Nanobody variants against an adenosylcobinamide kinase

A proline in an exposed loop was the landmark of this site on adenosylcobinamide kinase from Oscillospiraceae. Beside the loop lay a helix bearing arginine, tyrosine, another proline, leucine and glutamate. The binder was a nanobody (VHH) of 124 residues. All structures and outcomes here were computed rather than measured, and experiments might show different effects on binding.

Target sequence: MDLIIGGAFQGKLAYALETYGLTESDVCDLAVCDPAPGYRCYRHLEALSRREPDAGRYLPLFENAVVIARQVNGGIVPMDGEERAWREHYGLLLQKFARNAAHVTRIFCGLSEVLK

Starting nanobody: QVQLQESGGGLVQAGGSLRLSCTVSGRLASNAILGWFRQAAGKGREFVAAMLWSGGITYHTDSVKGRFTISKDSAKNTMYLQMNSLKPEDTAVYYCAHIDGFPGKDWKEGFENWGQGTQVTVSS

Folding the sequences together gives this model.
């Protein structure tokens, strides 16, 4: 599994499509569909995390895929307690995915940084 | 080599229930997918349901969704298909199948390791 992280609108999808030679038909958008086997790329891991209490159970599904996830780092405190709790839970999920990834790449302003 | 053996087939009246078992011998990979397929007389083999063995994630074809439930017993290395609200059109030979991880959206067509099959007959 390869993990691509970064903030919103940083060019994560464009980077993944170019780097892995993919088209949008190779991408499962987790914001609008349930995860299915056989996609080369899965995007919006944060959306899966909002609706699945144990999103970590999907790790075997992603073993040979690229996973695109929004990075939600510390800084300004979120607006409410539910959002703060989700951000903490999502942060732990991202750590689990990063530990299981062979490569981790951060995208910032369209530039890539290899973290692993 | 993973080997598969189905059991639990038989004759049942429409509206009835039946549970199929698929016993697995051998080692399953962490990304192993086990599936149920069926073949009615004179027709091709069709996908029924599958599960990702490690994560317990399940998939069902639309015609059985809500009626059939796939499950497992990891201690017995056995997959089950609970079939409820059975209809005459569910009459078929049911096969379990296995694959260890595969790329591509055609994963339902990528199963190469099959059991011998068990007959399910639903009378009207």
């Amino acid at each position: 599994m390869d993990l691509i992280i970064g903030g919103a609108f940083q060019g994560k999808l464009a980077y993944a499509l170019e780097t892995y030679g993919l088209t949008e038909s190779d991408v499962c958008d987790l914001a609008v569909c349930d995860p299915a086997p056989g996609y080369r790329c899965y995007r919006h891991l944060e959306a899966l995390s909002r609706r699945e209490p144990d999103a970590g159970r999907y790790l075997p599904l992603f073993e040979n895929a690229v996973v695109i996830a929004r990075q939600v780092n510390g800084g300004i405190v979120p607006m409410d307690g539910e959002e703060r709790a989700w951000r903490e839970h999502y942060g732990l999920l991202l750590q689990k995915f990063a530990r299981n990834a062979a490569h981790v790449t951060r995208i910032f302003c369209g530039l890539s940084e290899v973290l692993k | 080599q993973v080997q598969l053996q189905e059991s639990g087939g038989g004759l049942v009246q429409a509206g009835g229930s039946l549970r199929l078992s698929c016993t697995v011998s051998g080692r399953l990979a962490s990304n192993a997918i086990l599936g149920w397929f069926r073949q009615a007389a004179g027709k091709g083999r069709e996908f029924v349901a599958a599960m990702l063995w490690s994560g317990g994630i399940t998939y069902h074809t639309d015609s059985v969704k809500g009626r059939f439930t796939i499950s497992k017993d990891s201690a017995k290395n056995t997959m089950y298909l609970q079939m409820n609200s059975l209809k005459p059109e569910d009459t078929a030979v049911y096969y379990c199948a296995h694959i260890d991880g595969f790329p591509g959206k055609d994963w339902k067509e990528g199963f190469e390791n099959w059991g011998q099959g068990t007959q399910v007959t639903v009378s009207s």

Numbering runs sequentially along each chain, not by an antibody scheme. In the starting model, the binder's I33 (CDR1), Y59 (CDR2) and W107 (CDR3) gathered around the loop proline, target P37. Along the helix, binder N31 rested on target E63, binder L52 and S54 on target P60, and binder I57 on target Y58. A script made each variant from the incumbent, the best design up to that point, and the two were then compared. Edited positions always belong to the nanobody.

1. The first edit was I to F at position 33, where the CDR1 isoleucine lay against target P37. It was predicted to be harmful. The variant could not be placed reliably on the target, so there were no contacts to show why the larger, flatter side chain fared badly in this setting. The starting design remained the incumbent.

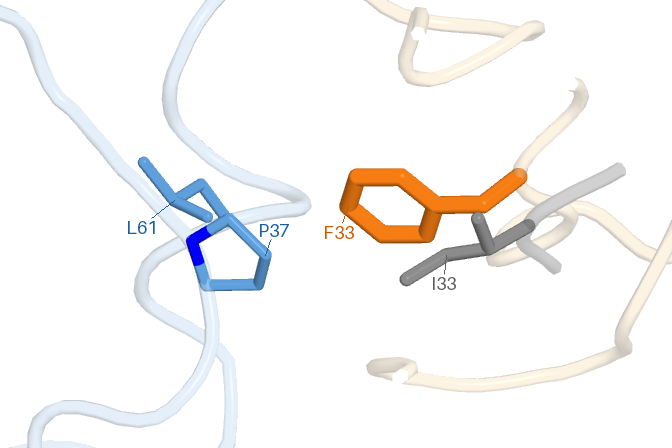
I to F at position 33 is shown with target P37 and L61, with the old side chain gray, the new one orange and target residues blue. Only one of the repeated predictions is pictured each time, with dashes for its possible hydrogen bonds; some don't hold up in repeat predictions, and the text doesn't count them.

2. This variant combined N to L at position 31, L to D at position 52 and G to L at position 104. The asparagine had rested on target E63, the leucine had covered target P60 and L61, and the CDR3 glycine had grazed target P37 and G38. The set was predicted to be harmful and was dropped. No trustworthy pose emerged. Putting a carboxylate against nonpolar proline and leucine was a plausible cost, though any of the edits could have contributed.

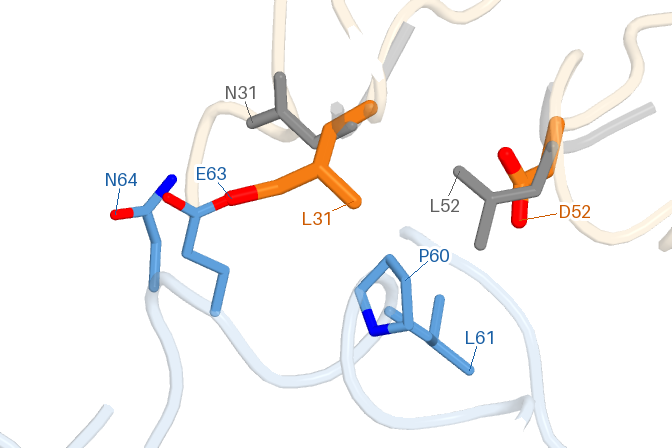
N to L at position 31 and L to D at position 52 are shown with target P60, L61, E63 and N64.

3. Next came S to K at position 30, N to K at position 31 and Y to L at position 59. The serine had brushed target P60 and E63, the asparagine had leaned on E63, and the tyrosine had lain on target P37. The prediction was that these edits were harmful, and the binding geometry was uncertain. Lysines might have been expected to suit the nearby glutamate, but any such benefit may have been outweighed by losing the aromatic ring at 59.

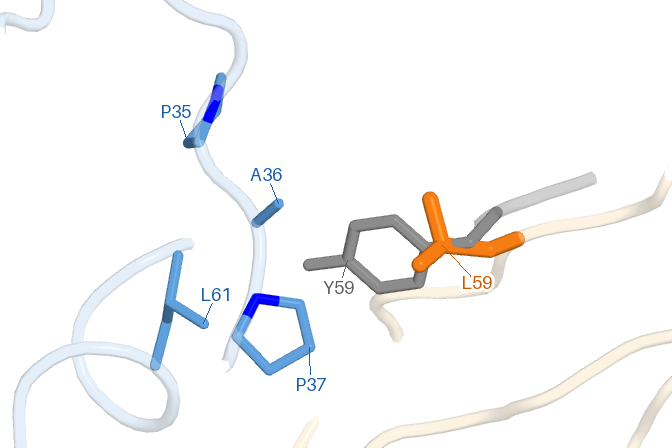
Y to L at position 59 is shown with target P35, A36, P37 and L61.

4. The edits here were G to A at position 55, D to N at position 100 and K to G at position 105. The glycine had just reached target R57, and the aspartate had no lasting contact. The lysine had hydrogen-bonded to the backbone of target S25, paired backbone to backbone with target G38 and lain against target Y39. The variant was predicted to be harmless, about level with the incumbent, and was not adopted. Its pose was unresolved, but the tie suggested that the lysine side chain was dispensable, unless the other edits offset its loss.

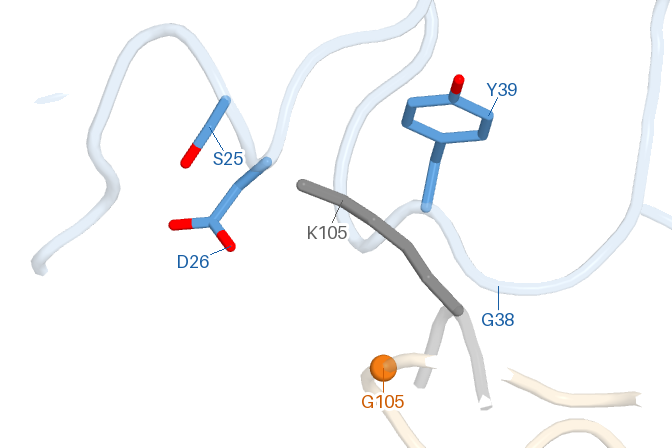
K to G at position 105 is shown with target S25, D26, G38 and Y39.

5. G to W at position 56 was paired with P to L at position 103. The CDR2 glycine had skimmed target R57, while the CDR3 proline had no consistent partner. Together they were predicted to be harmful, and no dependable complex was modelled. Glycine permits backbone angles that other residues resist, so tryptophan may have strained CDR2, but its effect could not be separated from the leucine's.

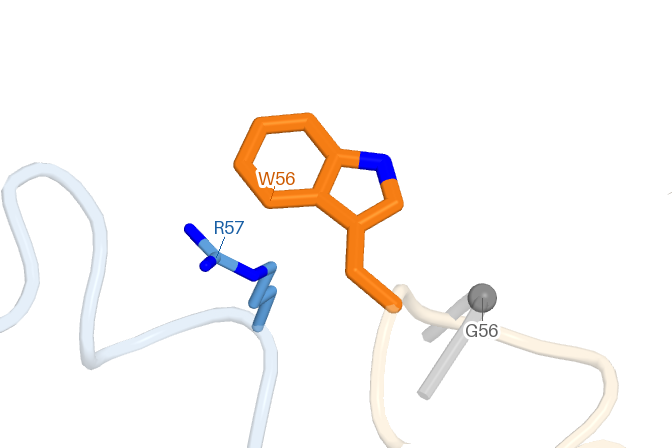
G to W at position 56 is shown with target R57.

6. I to F at position 33 was tried with K to E at position 108. The isoleucine had sat on target P37, and the CDR3 lysine had made no regular contact. This pair was predicted to be harmful, with no credible placement on the target. Phenylalanine alone had already lost ground in the same background, so the result said little about the charge reversal.

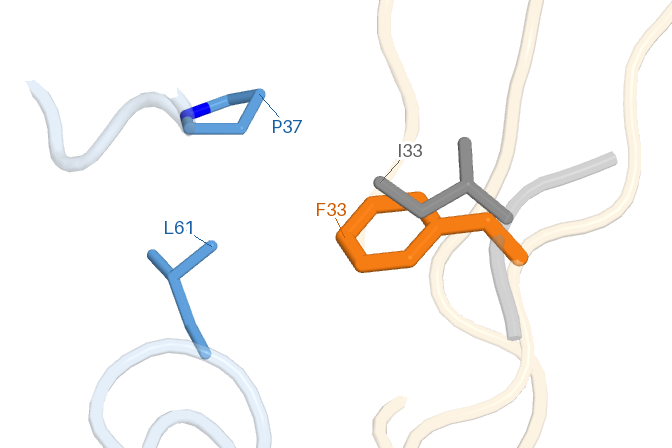
I to F at position 33 is shown with target P37 and L61.

7. Acidic residues entered through S to E at position 30, N to D at position 31 and G to E at position 56. The serine had lightly touched target P60 and E63, the asparagine had packed against E63, and the glycine had grazed target R57. The predicted effect was harmful. Without a firm pose the cause was unclear, although an aspartate at 31 could have been repelled by E63.

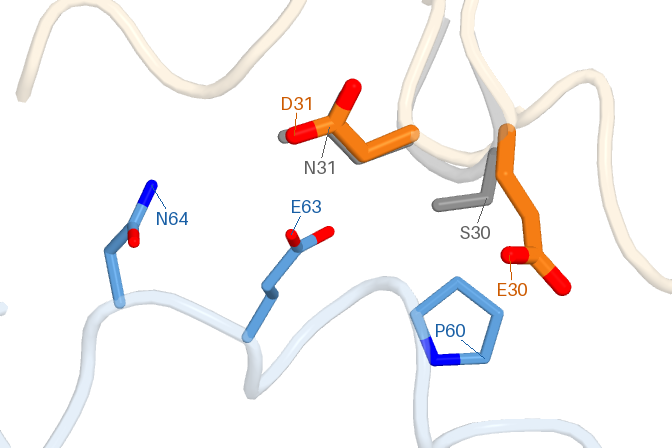
S to E at position 30 and N to D at position 31 are shown with target P60, E63 and N64, with the variant laid onto the earlier design's pose.

8. Y to R at position 59 replaced the ring that rested on target P37 with a long, charged side chain. On its own, this edit was predicted to be harmful. The variant found no convincing orientation. Proline rings stack well against aromatic faces, and a flexible arginine was probably a poor substitute on this nonpolar patch.

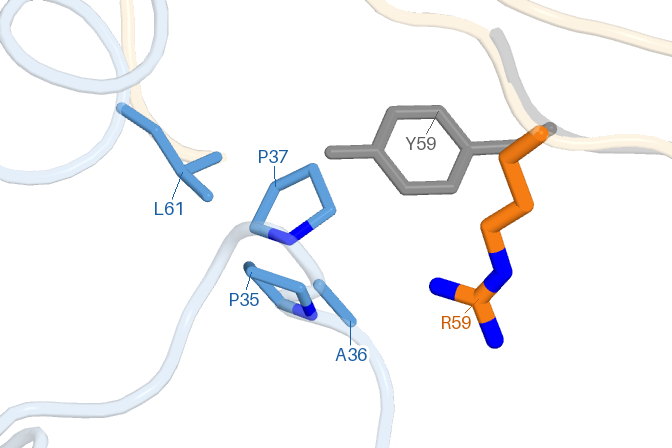
Y to R at position 59 is shown with target P35, A36, P37 and L61, with the variant laid onto the earlier design's pose.

9. L to V at position 52 shortened the side chain that covered target P60 and L61. The edit was predicted to be harmful, and it left the pose in doubt. Valine is also hydrophobic, but it branches closer to the backbone and may not have reached the helix. Together with the earlier aspartate variant, this suggested that the position needed both length and nonpolar character.

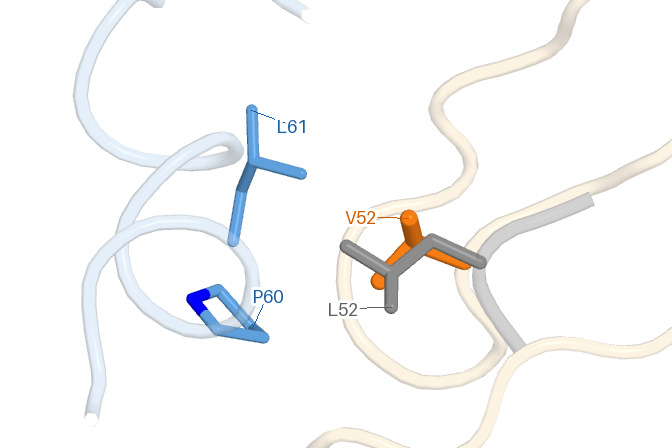
L to V at position 52 is shown with target P60 and L61.

10. Y to I at position 59 came with G to L at position 104. The tyrosine had packed against target P37, and the glycine had been at the fringe of target P37 and G38. The combination was predicted to be harmful and gave no reliable complex. Every nonaromatic replacement at 59 so far had been part of a losing variant, though here a leucine crowding the target loop from 104 was also a possible cause.

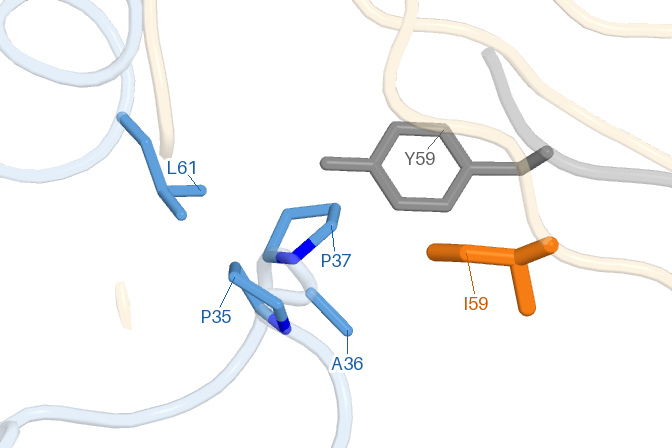
Y to I at position 59 is shown with target P35, A36, P37 and L61.

11. This variant carried G to A at position 55, K to P at position 105 and E to S at position 112. The glycine had brushed target R57, the lysine had engaged the backbones of target S25 and G38 and lain on Y39, and the glutamate had no stable contact. The edits were predicted to be harmless but no improvement, so the starting design stayed. The pose was again uncertain. Proline lacks both the lysine's charge and a backbone NH, which hinted that this design depended little on either.

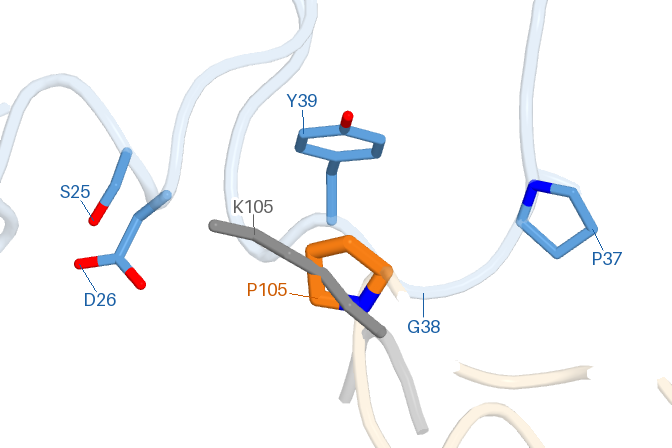
K to P at position 105 is shown with target S25, D26, P37, G38 and Y39.

12. Y to W at position 59 was joined by P to E at position 103. The tyrosine had lain on target P37, and the proline had no steady partner. The pair was predicted to be helpful and became the incumbent. Tryptophan kept the contact with P37, extended to target L61 and hydrogen-bonded to the backbone of target P35, while the glutamate made no persistent contact. An indole offers a broad face and an NH donor, so it plausibly bridged the loop and helix better than tyrosine. A contribution from 103 through the shape of CDR3 could not be excluded.

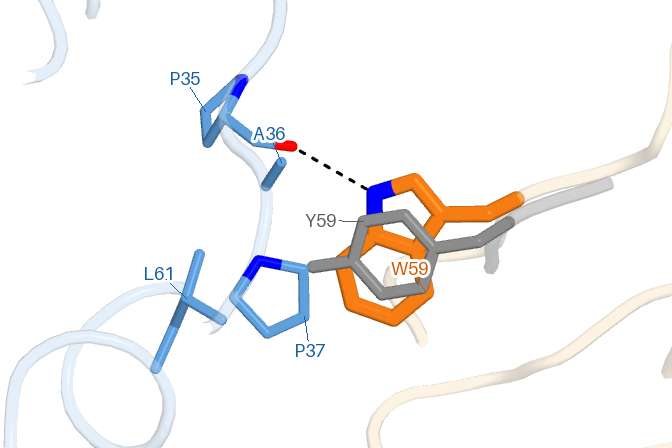
Y to W at position 59 is shown with target P35, A36, P37 and L61.

13. The next edits were S to D at position 30, G to A at position 55 and F to V at position 102. In the new incumbent, the serine hydrogen-bonded to target E63, the glycine's backbone hydrogen-bonded to target R57, and the CDR3 phenylalanine had no consistent contact. The set was predicted to be helpful, and all three edits were carried forward. Valine packed on target P37, and alanine kept the backbone bond while adding packing against R57. The aspartate lost the E63 bond and only grazed target P60. Binder L52 also left target L61, binder S54 eased off target P60, and binder I57 left target R57. The new nonpolar contacts may have outweighed these losses, but no single edit could be credited.

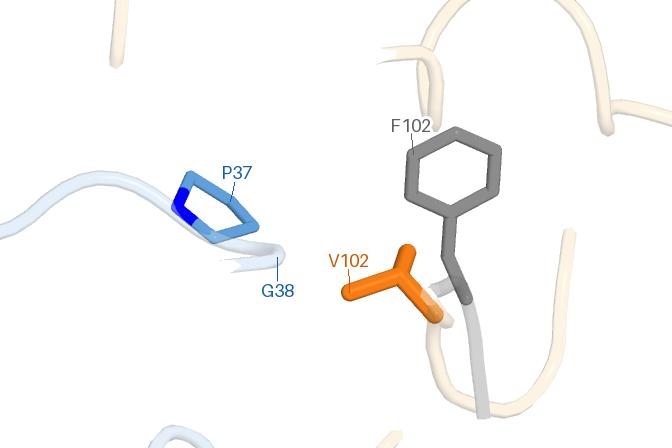
F to V at position 102 is shown with target P37 and G38.

14. I to F at position 33 was now made in this altered background, where the isoleucine still rested on target P37. It was predicted to be helpful by a large margin, and the variant became the incumbent. The ring packed on target L61 instead of P37. Binder I57 regained target R57, while the backbone of binder V102 hydrogen-bonded to target N64 and binder E103 packed against it. Binder A55 lost its bond to target R57, and binder K105 let go of target S25 and Y39. The interface seemed to have shifted toward the helix. Since the same edit had been unfavorable in the starting design, its value evidently depended on the intervening changes, perhaps the tryptophan at 59 or the smaller side chain at 102.

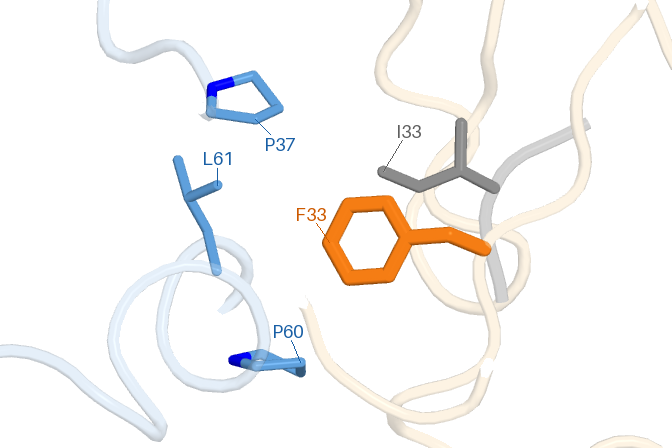
I to F at position 33 is shown with target P37, P60 and L61.

15. I to R at position 99 changed a CDR3 residue that had no regular contact with the target. The edit was predicted to be harmful and was discarded. Arginine found no partner either, although hydrogen bonds returned from binder A55 to target R57 and from binder K105 to target S25. The contacts did not explain the decline; possibly the isoleucine had supported CDR3 from within.

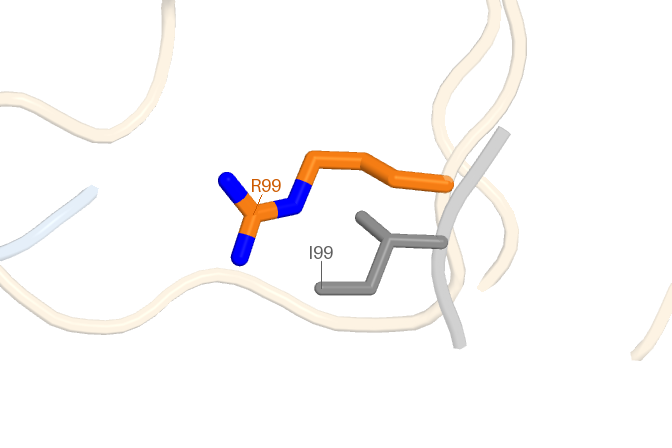
I to R at position 99 is shown, with no target residue close enough to be drawn.

16. S to T at position 54 added a methyl group to a CDR2 residue that just brushed target P60. The predicted outcome was harmful, and the incumbent stood. Threonine held no steady contact with the target. So faint a lost contact hardly accounted for the result, and the branched side chain may instead have disturbed the CDR2 turn.

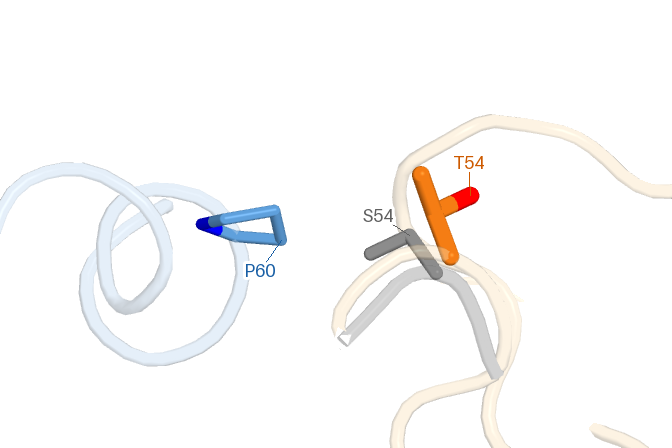
S to T at position 54 is shown with target P60.

17. D to Y at position 30 was combined with G to R at position 104. The aspartate had grazed target P60, and the glycine had skirted target G38, Y39 and R40. The pair was predicted to be strongly harmful and was rejected. Tyrosine packed on P60, the arginine paired backbone to backbone with G38, binder L52 regained target L61, and binder K105 bonded to target S25 again. However, binder F33 moved from target L61 to P37, binder W59 lost target A36, and binder V102 lost its bond to target N64. The new contacts appeared to come at the expense of the arrangement reached in variant 14, though either edit could have been responsible.

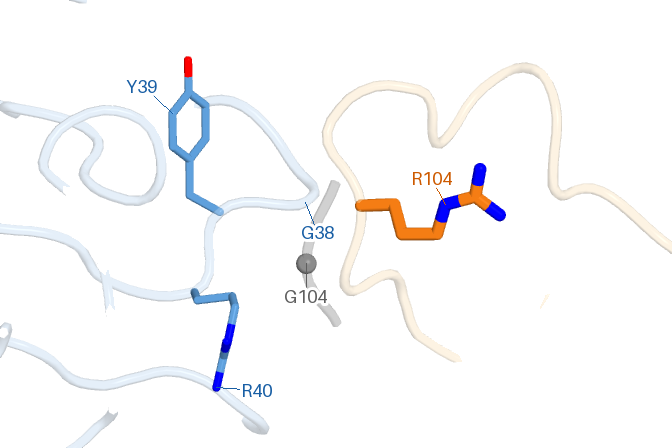
G to R at position 104 is shown with target G38, Y39 and R40.

The best design overall was variant 14, which was predicted to be far better than the start and had a confidently modelled interface. It differed from the start by D30, F33, A55, W59, V102 and E103.

Final nanobody: QVQLQESGGGLVQAGGSLRLSCTVSGRLADNAFLGWFRQAAGKGREFVAAMLWSAGITWHTDSVKGRFTISKDSAKNTMYLQMNSLKPEDTAVYYCAHIDGVEGKDWKEGFENWGQGTQVTVSS

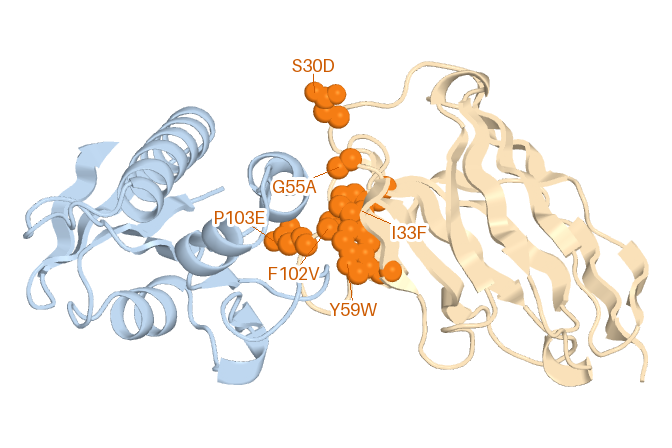
The whole final complex is shown with the target pale blue, the binder pale orange and the side chains that differ from the start as orange spheres.

For this target, the predictions favored aromatic cover across the proline loop and the neighboring helix. Binder W59 spanned target A36, P37 and L61 and bonded to the backbone of P35, while binder W107 lay on target P37 and G38. Phenylalanine at 33 covered target L61, but was favored only after the other edits were in place. Along the helix, the preferred design had nonpolar side chains: leucine at 52 on target P60, alanine at 55 on target R57, and isoleucine at 57 on target R57 and Y58.

Polar contacts lined the rim. Binder N31 hydrogen-bonded to target E63, and binder V102 and E103 met target N64. Binder K105 formed a salt bridge with target D26 and a backbone bond with target G38, although variants lacking it had held level in the starting background.

The predictions argued against nonaromatic residues at 59, a shorter or charged residue at 52, threonine at 54 and arginine at 99. Replacing N31, G56 or G104 was also disfavored, though only ever in combination with other edits. Extra contacts elsewhere were not predicted to make up for unseating F33 from target L61 and loosening the hold on target A36 and N64.